# An antibody Fv against a HigB family toxin from Truepera

The binder covers a surface of the Truepera HigB toxin, a member of a type II toxin-antitoxin system, that comprises the N-terminal strand, neighboring strands and loops, and parts of the flanking helices. All structures and binding outcomes described here are computational estimates, and none has been measured.

Target sequence: MNVVAPRTLRAFWEKHPHAETPLRDWLKLMQGSSFTNFSKLREVFPSADYVAAQELSIFNIGGNKYRLVTFIRYTSQTVFIKRVMTHAEYTRWNAQRRP

Starting Fv: VH: QVQLQQPGAELVKPGASVKLSCKASGYTFTYYAMNWVKQRPGQGLEWIGNITPEFGRINYNERFKSKATLTVDTSSSTAYMQLSSLTSDDSAVYYCARTSEDVEGIDYWGQGTLVTVSA VL: EIVMTQAAPSVPVTPGESVSISCRSSKSLLSGNGNNYLYWFLQRPGQSPQLLIYRASNRFSGVPDRFSGSGSGTAFTLRISRVEAEDVGVYYCLQDLELPYTFGAGTKLELK

Binder residues are marked HC (heavy chain) or LC (light chain), and unmarked residues belong to the target. Numbering is sequential along each chain and follows no antibody scheme. Each trial modifies the running best, initially the starting Fv, and is compared with it.

## CDR-H2 and the light-chain loops

Trial 1 makes the substitution HC Phe55Ile, where the ring rests against the helical residues Lys28 and Gln31. Introducing it decreases the predicted affinity. The variant has no reliable pose, so any advantage of a flat ring over a branched side chain here is an inference.

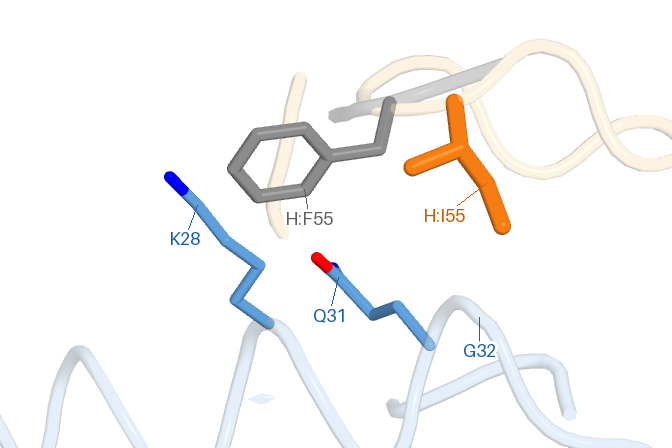
HC Phe55Ile beside target Lys28, Gln31 and Gly32, with the old side chain gray, the new one orange and target residues blue. These views use one predicted model apiece and draw its polar contacts as dashes; the discussion ignores those that don't recur across predictions.

Trial 2 tests LC Leu99Gly. The leucine forms a main-chain hydrogen bond with Thr75 and lies against Ser76. Taken on its own, the substitution appears to disfavor binding in the model. Its pose is uncertain, but glycine removes the side chain and may loosen the backbone that pairs with Thr75.

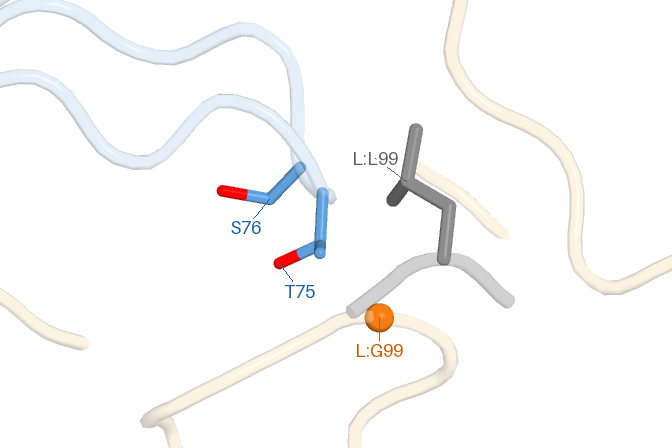
LC Leu99Gly beside target Thr75 and Ser76.

Trial 3 combines HC Arg57Tyr and HC Thr99Ile. The arginine contacts Met1 and Asn2 and hydrogen-bonds to Ser34, while the threonine touches Phe80. Given both substitutions, the variant is expected to surpass the running best in binding, and both are carried forward. HC Tyr57 retains Met1 and Asn2 and hydrogen-bonds to Gln77, and HC Ile99 reaches Val4 as well as Phe80. HC Tyr32 and HC Ala33 also settle against Val4 and Asn2, respectively. Better nonpolar packing is a plausible cause, although neither substitution can be credited alone.

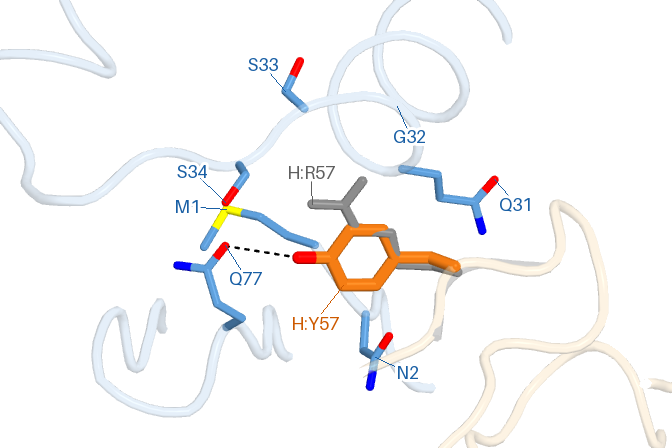
HC Arg57Tyr with target Met1, Asn2, Gln31 to Ser34, and Gln77.

Trial 4 examines LC Asn33Asp, at a residue lying against Gln54 and Glu55. Introducing it sharply decreases the predicted affinity. No dependable pose emerges, though repulsion between the new carboxylate and Glu55 is a likely explanation.

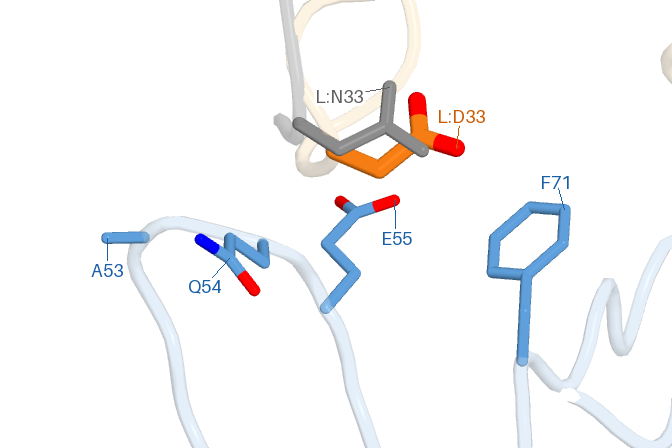
LC Asn33Asp, laid onto the earlier design's pose, with target Ala53, Gln54, Glu55 and Phe71.

Trial 5 pairs HC Thr52Ser with HC Gly105Pro. The threonine hydrogen-bonds to Asn2, and the glycine only grazes Phe80. Taken together, the substitutions appear to disfavor binding strongly in the model, and the variant cannot be placed with confidence. Serine lacks a methyl group and proline may distort CDR-H3, but their effects cannot be separated.

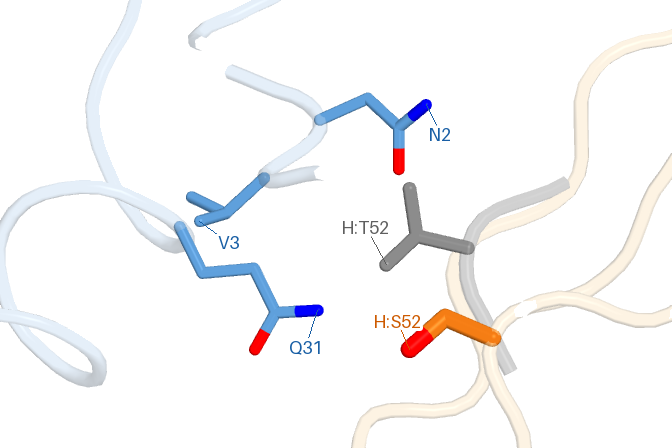
HC Thr52Ser beside target Asn2, Val3 and Gln31.

Trial 6 combines HC Phe55Leu, at the contact with Lys28 and Gln31, and LC Leu99Phe, at the contact with Thr75 and Ser76. Given these substitutions, the variant is expected to fall far short of the running best in binding. The pose is again unresolved, and either the lost ring or the added one could be responsible.

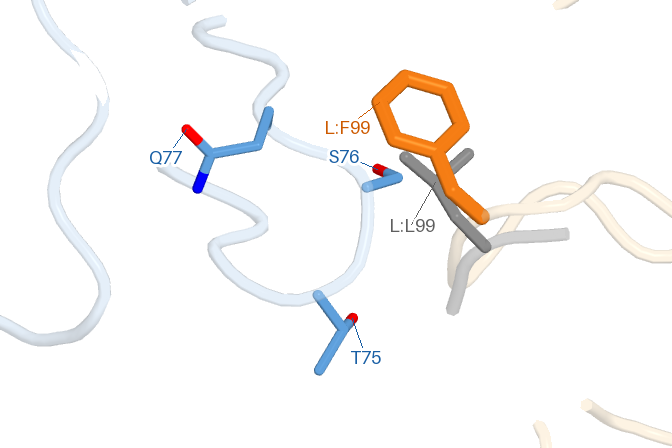
LC Leu99Phe beside target Thr75, Ser76 and Gln77.

Trial 7 makes LC Leu99Tyr alone, replacing the same leucine beside Thr75 and Ser76. Introducing it greatly decreases the predicted affinity. There is no trustworthy pose to inspect, but the result suggests that an aromatic ring is too bulky for this site.

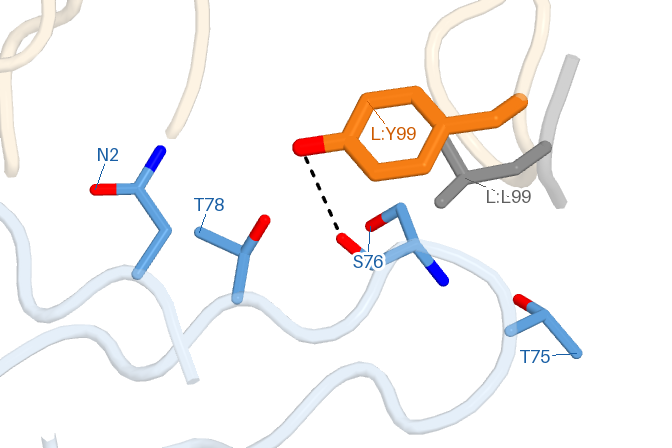
LC Leu99Tyr with target Asn2, Thr75, Ser76 and Thr78.

## CDR-H1 and the Arg73 to Gln77 stretch

Trial 8 tests HC Tyr31Asp. The tyrosine pairs its backbone with that of Ala5, lies against Pro6, Arg7 and Arg10, and hydrogen-bonds to Arg10. Taken on its own, the substitution appears to favor binding strongly in the model, and it is carried forward. The aspartate keeps the Ala5, Pro6 and Arg7 contacts, adds a hydrogen bond to the Arg7 backbone and forms a salt bridge with Arg10. A carboxylate probably suits the start of this arginine-bearing helix well enough to outweigh the loss of Val4 packing by HC Tyr32 and HC Ile99.

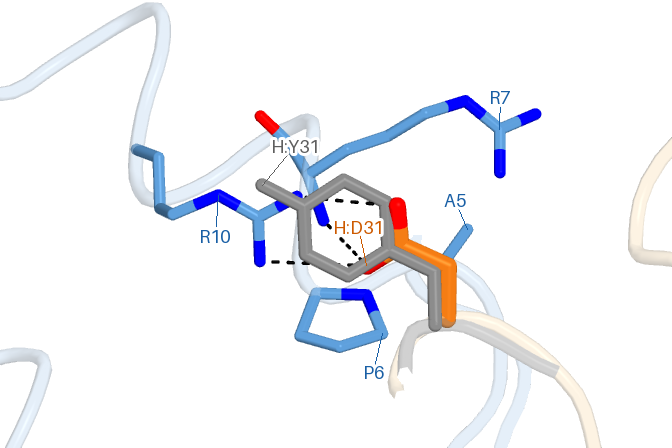
HC Tyr31Asp with target Ala5, Pro6, Arg7 and Arg10.

Trial 9 examines LC Tyr39Leu, where the tyrosine makes only marginal contact with Arg73. Given this substitution, the variant is expected to fall short of the running best in binding. The leucine has no persistent contact with the target. So small a change explains little, and the tyrosine may instead support neighboring loops.

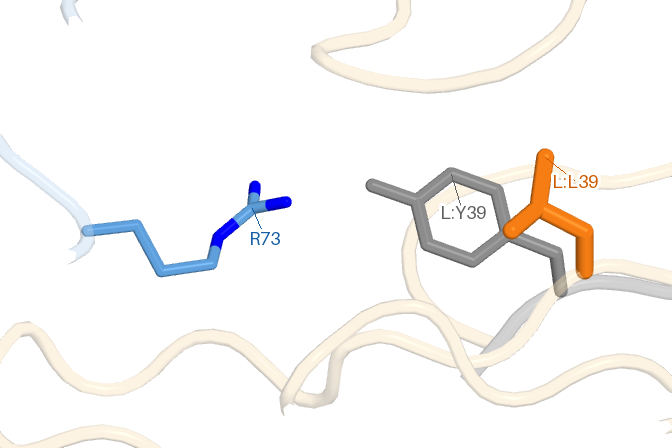
LC Tyr39Leu near target Arg73.

Trial 10 makes LC Leu99Thr. The leucine now touches Gln77 in addition to Thr75 and Ser76. Introducing threonine decreases the predicted affinity. It preserves the main-chain bond and Ser76 contact and adds a hydrogen bond to the Thr75 backbone, but no longer reaches Gln77. Elsewhere, HC Glu101 gains contact with Lys82. The added hydrogen bond apparently does not make up for a smaller, more polar side chain.

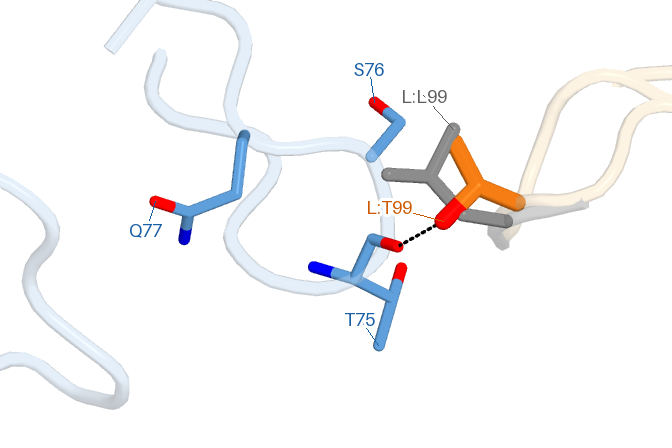
LC Leu99Thr beside target Thr75, Ser76 and Gln77.

Trial 11 tests HC Thr30Val, at a residue that just brushes Pro6 and Arg10. Taken on its own, the substitution appears to favor binding in the model, and it joins the running best. Valine touches the same residues just as lightly, so the contacts do not explain the gain.

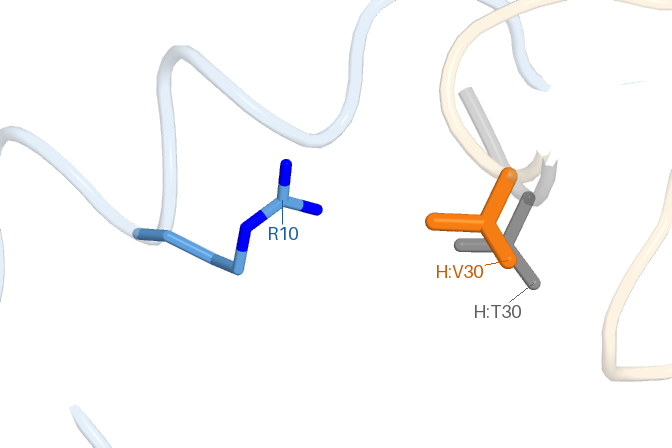
HC Thr30Val near target Arg10.

Trial 12 examines HC Asp31Thr, replacing the residue that bonds to the Ala5 and Arg7 backbones and pairs with Arg10. Given this substitution, the variant is expected to fall well short of the running best in binding. Threonine keeps the Ala5 bond and packs along Ala5 to Arg7, but loses the Arg7 hydrogen bond and the salt bridge. HC Glu101 also leaves Phe80, and LC Leu99 leaves Gln77. Together with trial 8, this points to the carboxylate, more than small size, as the useful feature.

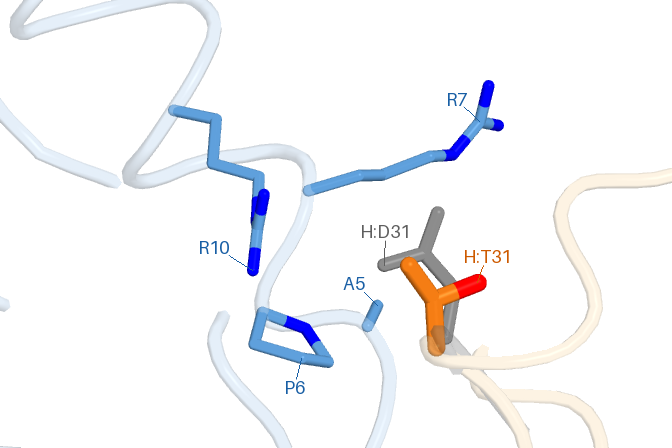
HC Asp31Thr with target Ala5, Pro6, Arg7 and Arg10.

## The N-terminal strand and the light-chain contacts

Trial 13 makes HC Thr52Val, where the threonine both hydrogen-bonds to Asn2 and packs against it. Introducing it greatly decreases the predicted affinity. Valine keeps only the packing. Hydrogen bonds from HC Asn50 to Asn2 and from HC Tyr57 to Gln77 disappear, as does the contact of HC Ile99 with Phe80, although HC Tyr32 gains a bond to Arg7. Since valine and threonine have similar shapes, the hydroxyl probably anchors a polar network around Asn2.

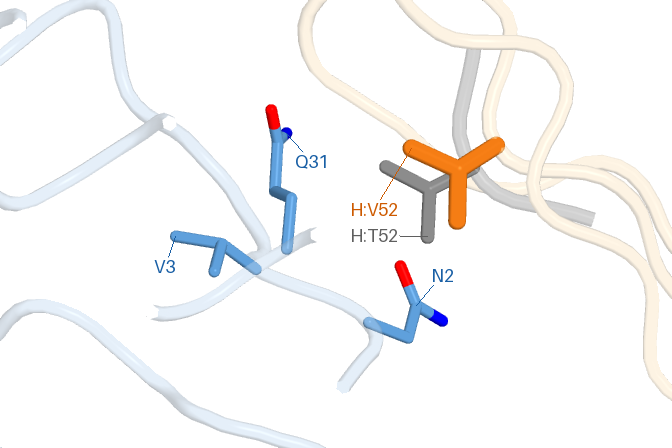
HC Thr52Val beside target Asn2, Val3 and Gln31.

Trial 14 pairs HC Tyr57Arg with LC Asp96Asn. The tyrosine touches Met1 and hydrogen-bonds to Gln77, while the aspartate holds Arg73 through a salt bridge and a backbone hydrogen bond. Taken together, the substitutions appear to disfavor binding in the model. The arginine bonds to Asn2 and Ser34 instead, and the asparagine keeps only the backbone bond. HC Tyr32 gains a bond to Arg7, and LC Leu99 loses Gln77. Removing either the ring or the salt bridge could account for the decline.

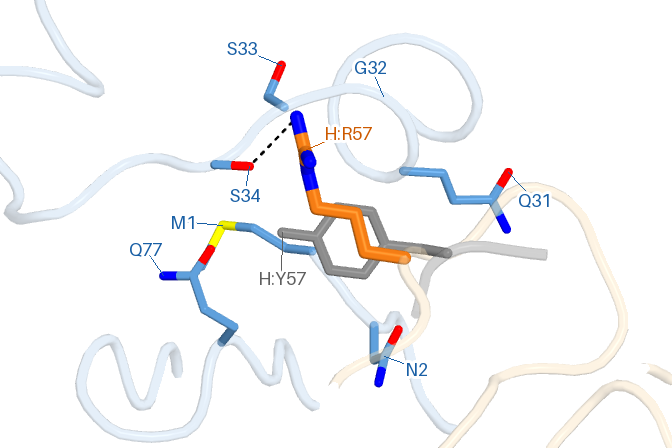
HC Tyr57Arg with target Met1, Asn2, Gln31 to Ser34, and Gln77.

Trial 15 combines LC Ser31Val and LC Tyr37Trp. The serine hydrogen-bonds to Glu55, and the tyrosine lies against Phe71 and Arg73. Given both substitutions, the variant is expected to bind far more weakly than the running best. Valine scarcely reaches Glu55, whereas tryptophan retains both of the tyrosine's partners. HC Glu101 loses Phe80 and HC Glu104 loses Phe71, while HC Tyr32 bonds to Arg7. The missing hydroxyl, crowding of CDR-H3 by the larger ring, or both may be at fault.

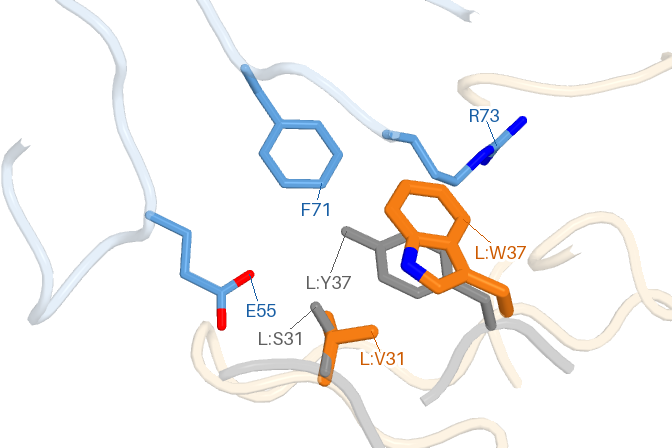
LC Tyr37Trp and LC Ser31Val with target Glu55, Phe71 and Arg73.

Trial 16 makes LC Leu99Ile, at the contact with Thr75, Ser76 and Gln77. Introducing it leaves the predicted affinity essentially unchanged, and leucine is retained. Isoleucine keeps the Thr75 bond and Ser76 contact without touching Gln77. Because threonine also loses Gln77 yet fares worse, medium nonpolar bulk seems to matter more than that particular contact.

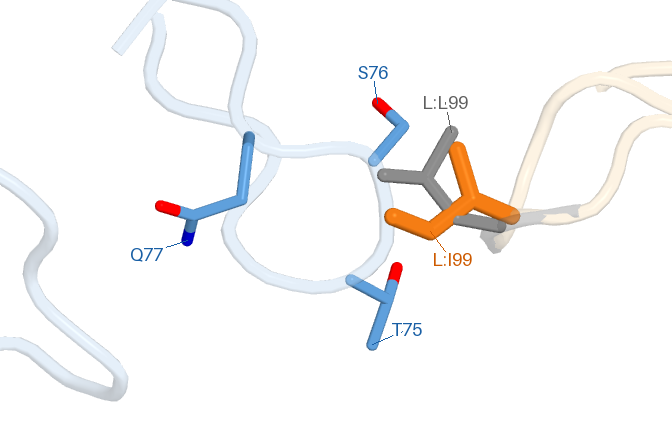
LC Leu99Ile beside target Thr75, Ser76 and Gln77.

Trial 17 tests HC Asn50Tyr, replacing a hydrogen-bond partner of Asn2. Taken on its own, the substitution appears to disfavor binding strongly in the model. The tyrosine packs against Asn2 and bonds to the Ser76 and Gln77 backbones, and HC Tyr32 bonds to Arg7. However, neither this position nor HC Thr52 still hydrogen-bonds to Asn2, HC Asp31 loses its Arg7 backbone bond, and HC Ile99 leaves Phe80. The ring probably displaces interactions worth more than those it adds.

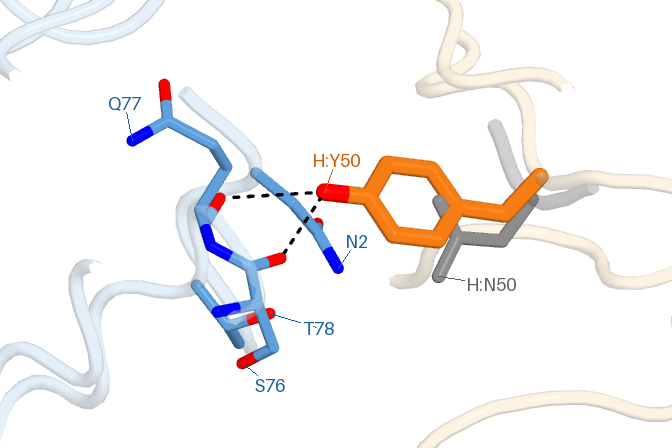
HC Asn50Tyr with target Asn2, Ser76, Gln77 and Thr78.

Trial 18 examines HC Ala33Val, where the alanine makes only slight contact with Asn2 and Val4. Given this substitution, the variant is expected to surpass the running best in binding, and it is carried forward. Valine packs against both residues, HC Thr52 gains a hydrogen bond to the Val3 backbone, and HC Tyr57 comes against Ser34. The added methyl groups likely fill a small gap without disturbing the bonds to Asn2.

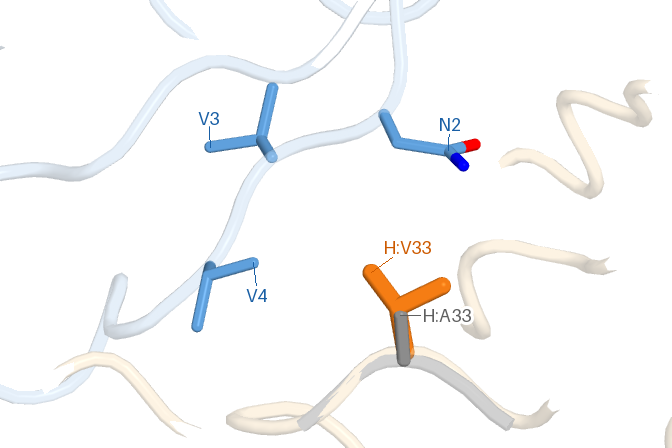
HC Ala33Val beside target Asn2, Val3 and Val4.

## The assembled interface

The best design overall is the trial 18 variant, which carries HC Thr30Val, HC Tyr31Asp, HC Ala33Val, HC Arg57Tyr and HC Thr99Ile with an unchanged light chain. It is predicted to bind far better than the starting Fv, and its modelled interface is confident.

Final Fv: VH: QVQLQQPGAELVKPGASVKLSCKASGYTFVDYVMNWVKQRPGQGLEWIGNITPEFGYINYNERFKSKATLTVDTSSSTAYMQLSSLTSDDSAVYYCARISEDVEGIDYWGQGTLVTVSA VL: EIVMTQAAPSVPVTPGESVSISCRSSKSLLSGNGNNYLYWFLQRPGQSPQLLIYRASNRFSGVPDRFSGSGSGTAFTLRISRVEAEDVGVYYCLQDLELPYTFGAGTKLELK

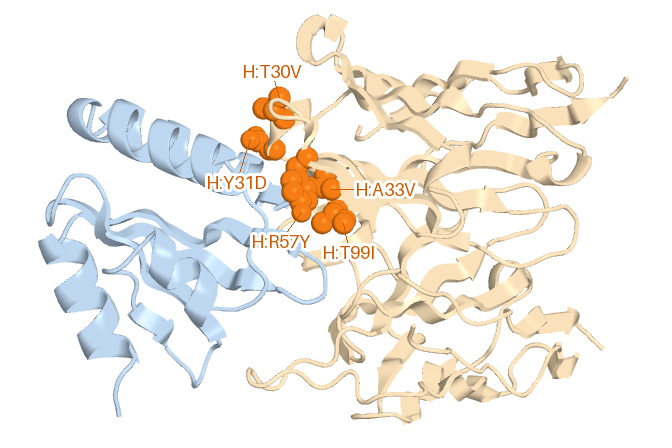
The final complex, with the target pale blue, the binder pale orange and side chains that differ from the start as orange spheres.

## What the target asks of a binder

The predictions favor an aspartate at HC 31 facing Arg7 and Arg10, and compact hydrogen-bonding side chains around Asn2, namely HC Asn50 and HC Thr52. They favor valine at HC 33 against Asn2 and Val4, and at HC 30 for reasons that remain unclear. HC Tyr57 near Met1 and Gln77 and HC Ile99 on Phe80 are supported as a pair. Phenylalanine is preferred to isoleucine at HC 55, and tyrosine to leucine at LC 39. At LC 99, leucine or isoleucine suits the Thr75 and Ser76 loop.

The model also retains salt bridges from HC Glu101 and HC Glu104 to Lys82 and from LC Asp96 to Arg73, along with LC Ser31 on Glu55 and LC Tyr37 on Phe71 and Arg73, although no trial isolates these. The predictions argue against negative charge at LC 33 beside Glu55, a bulky ring at HC 50, loss of the HC 52 hydroxyl or HC 31 carboxylate, and very small, polar or aromatic residues at LC 99.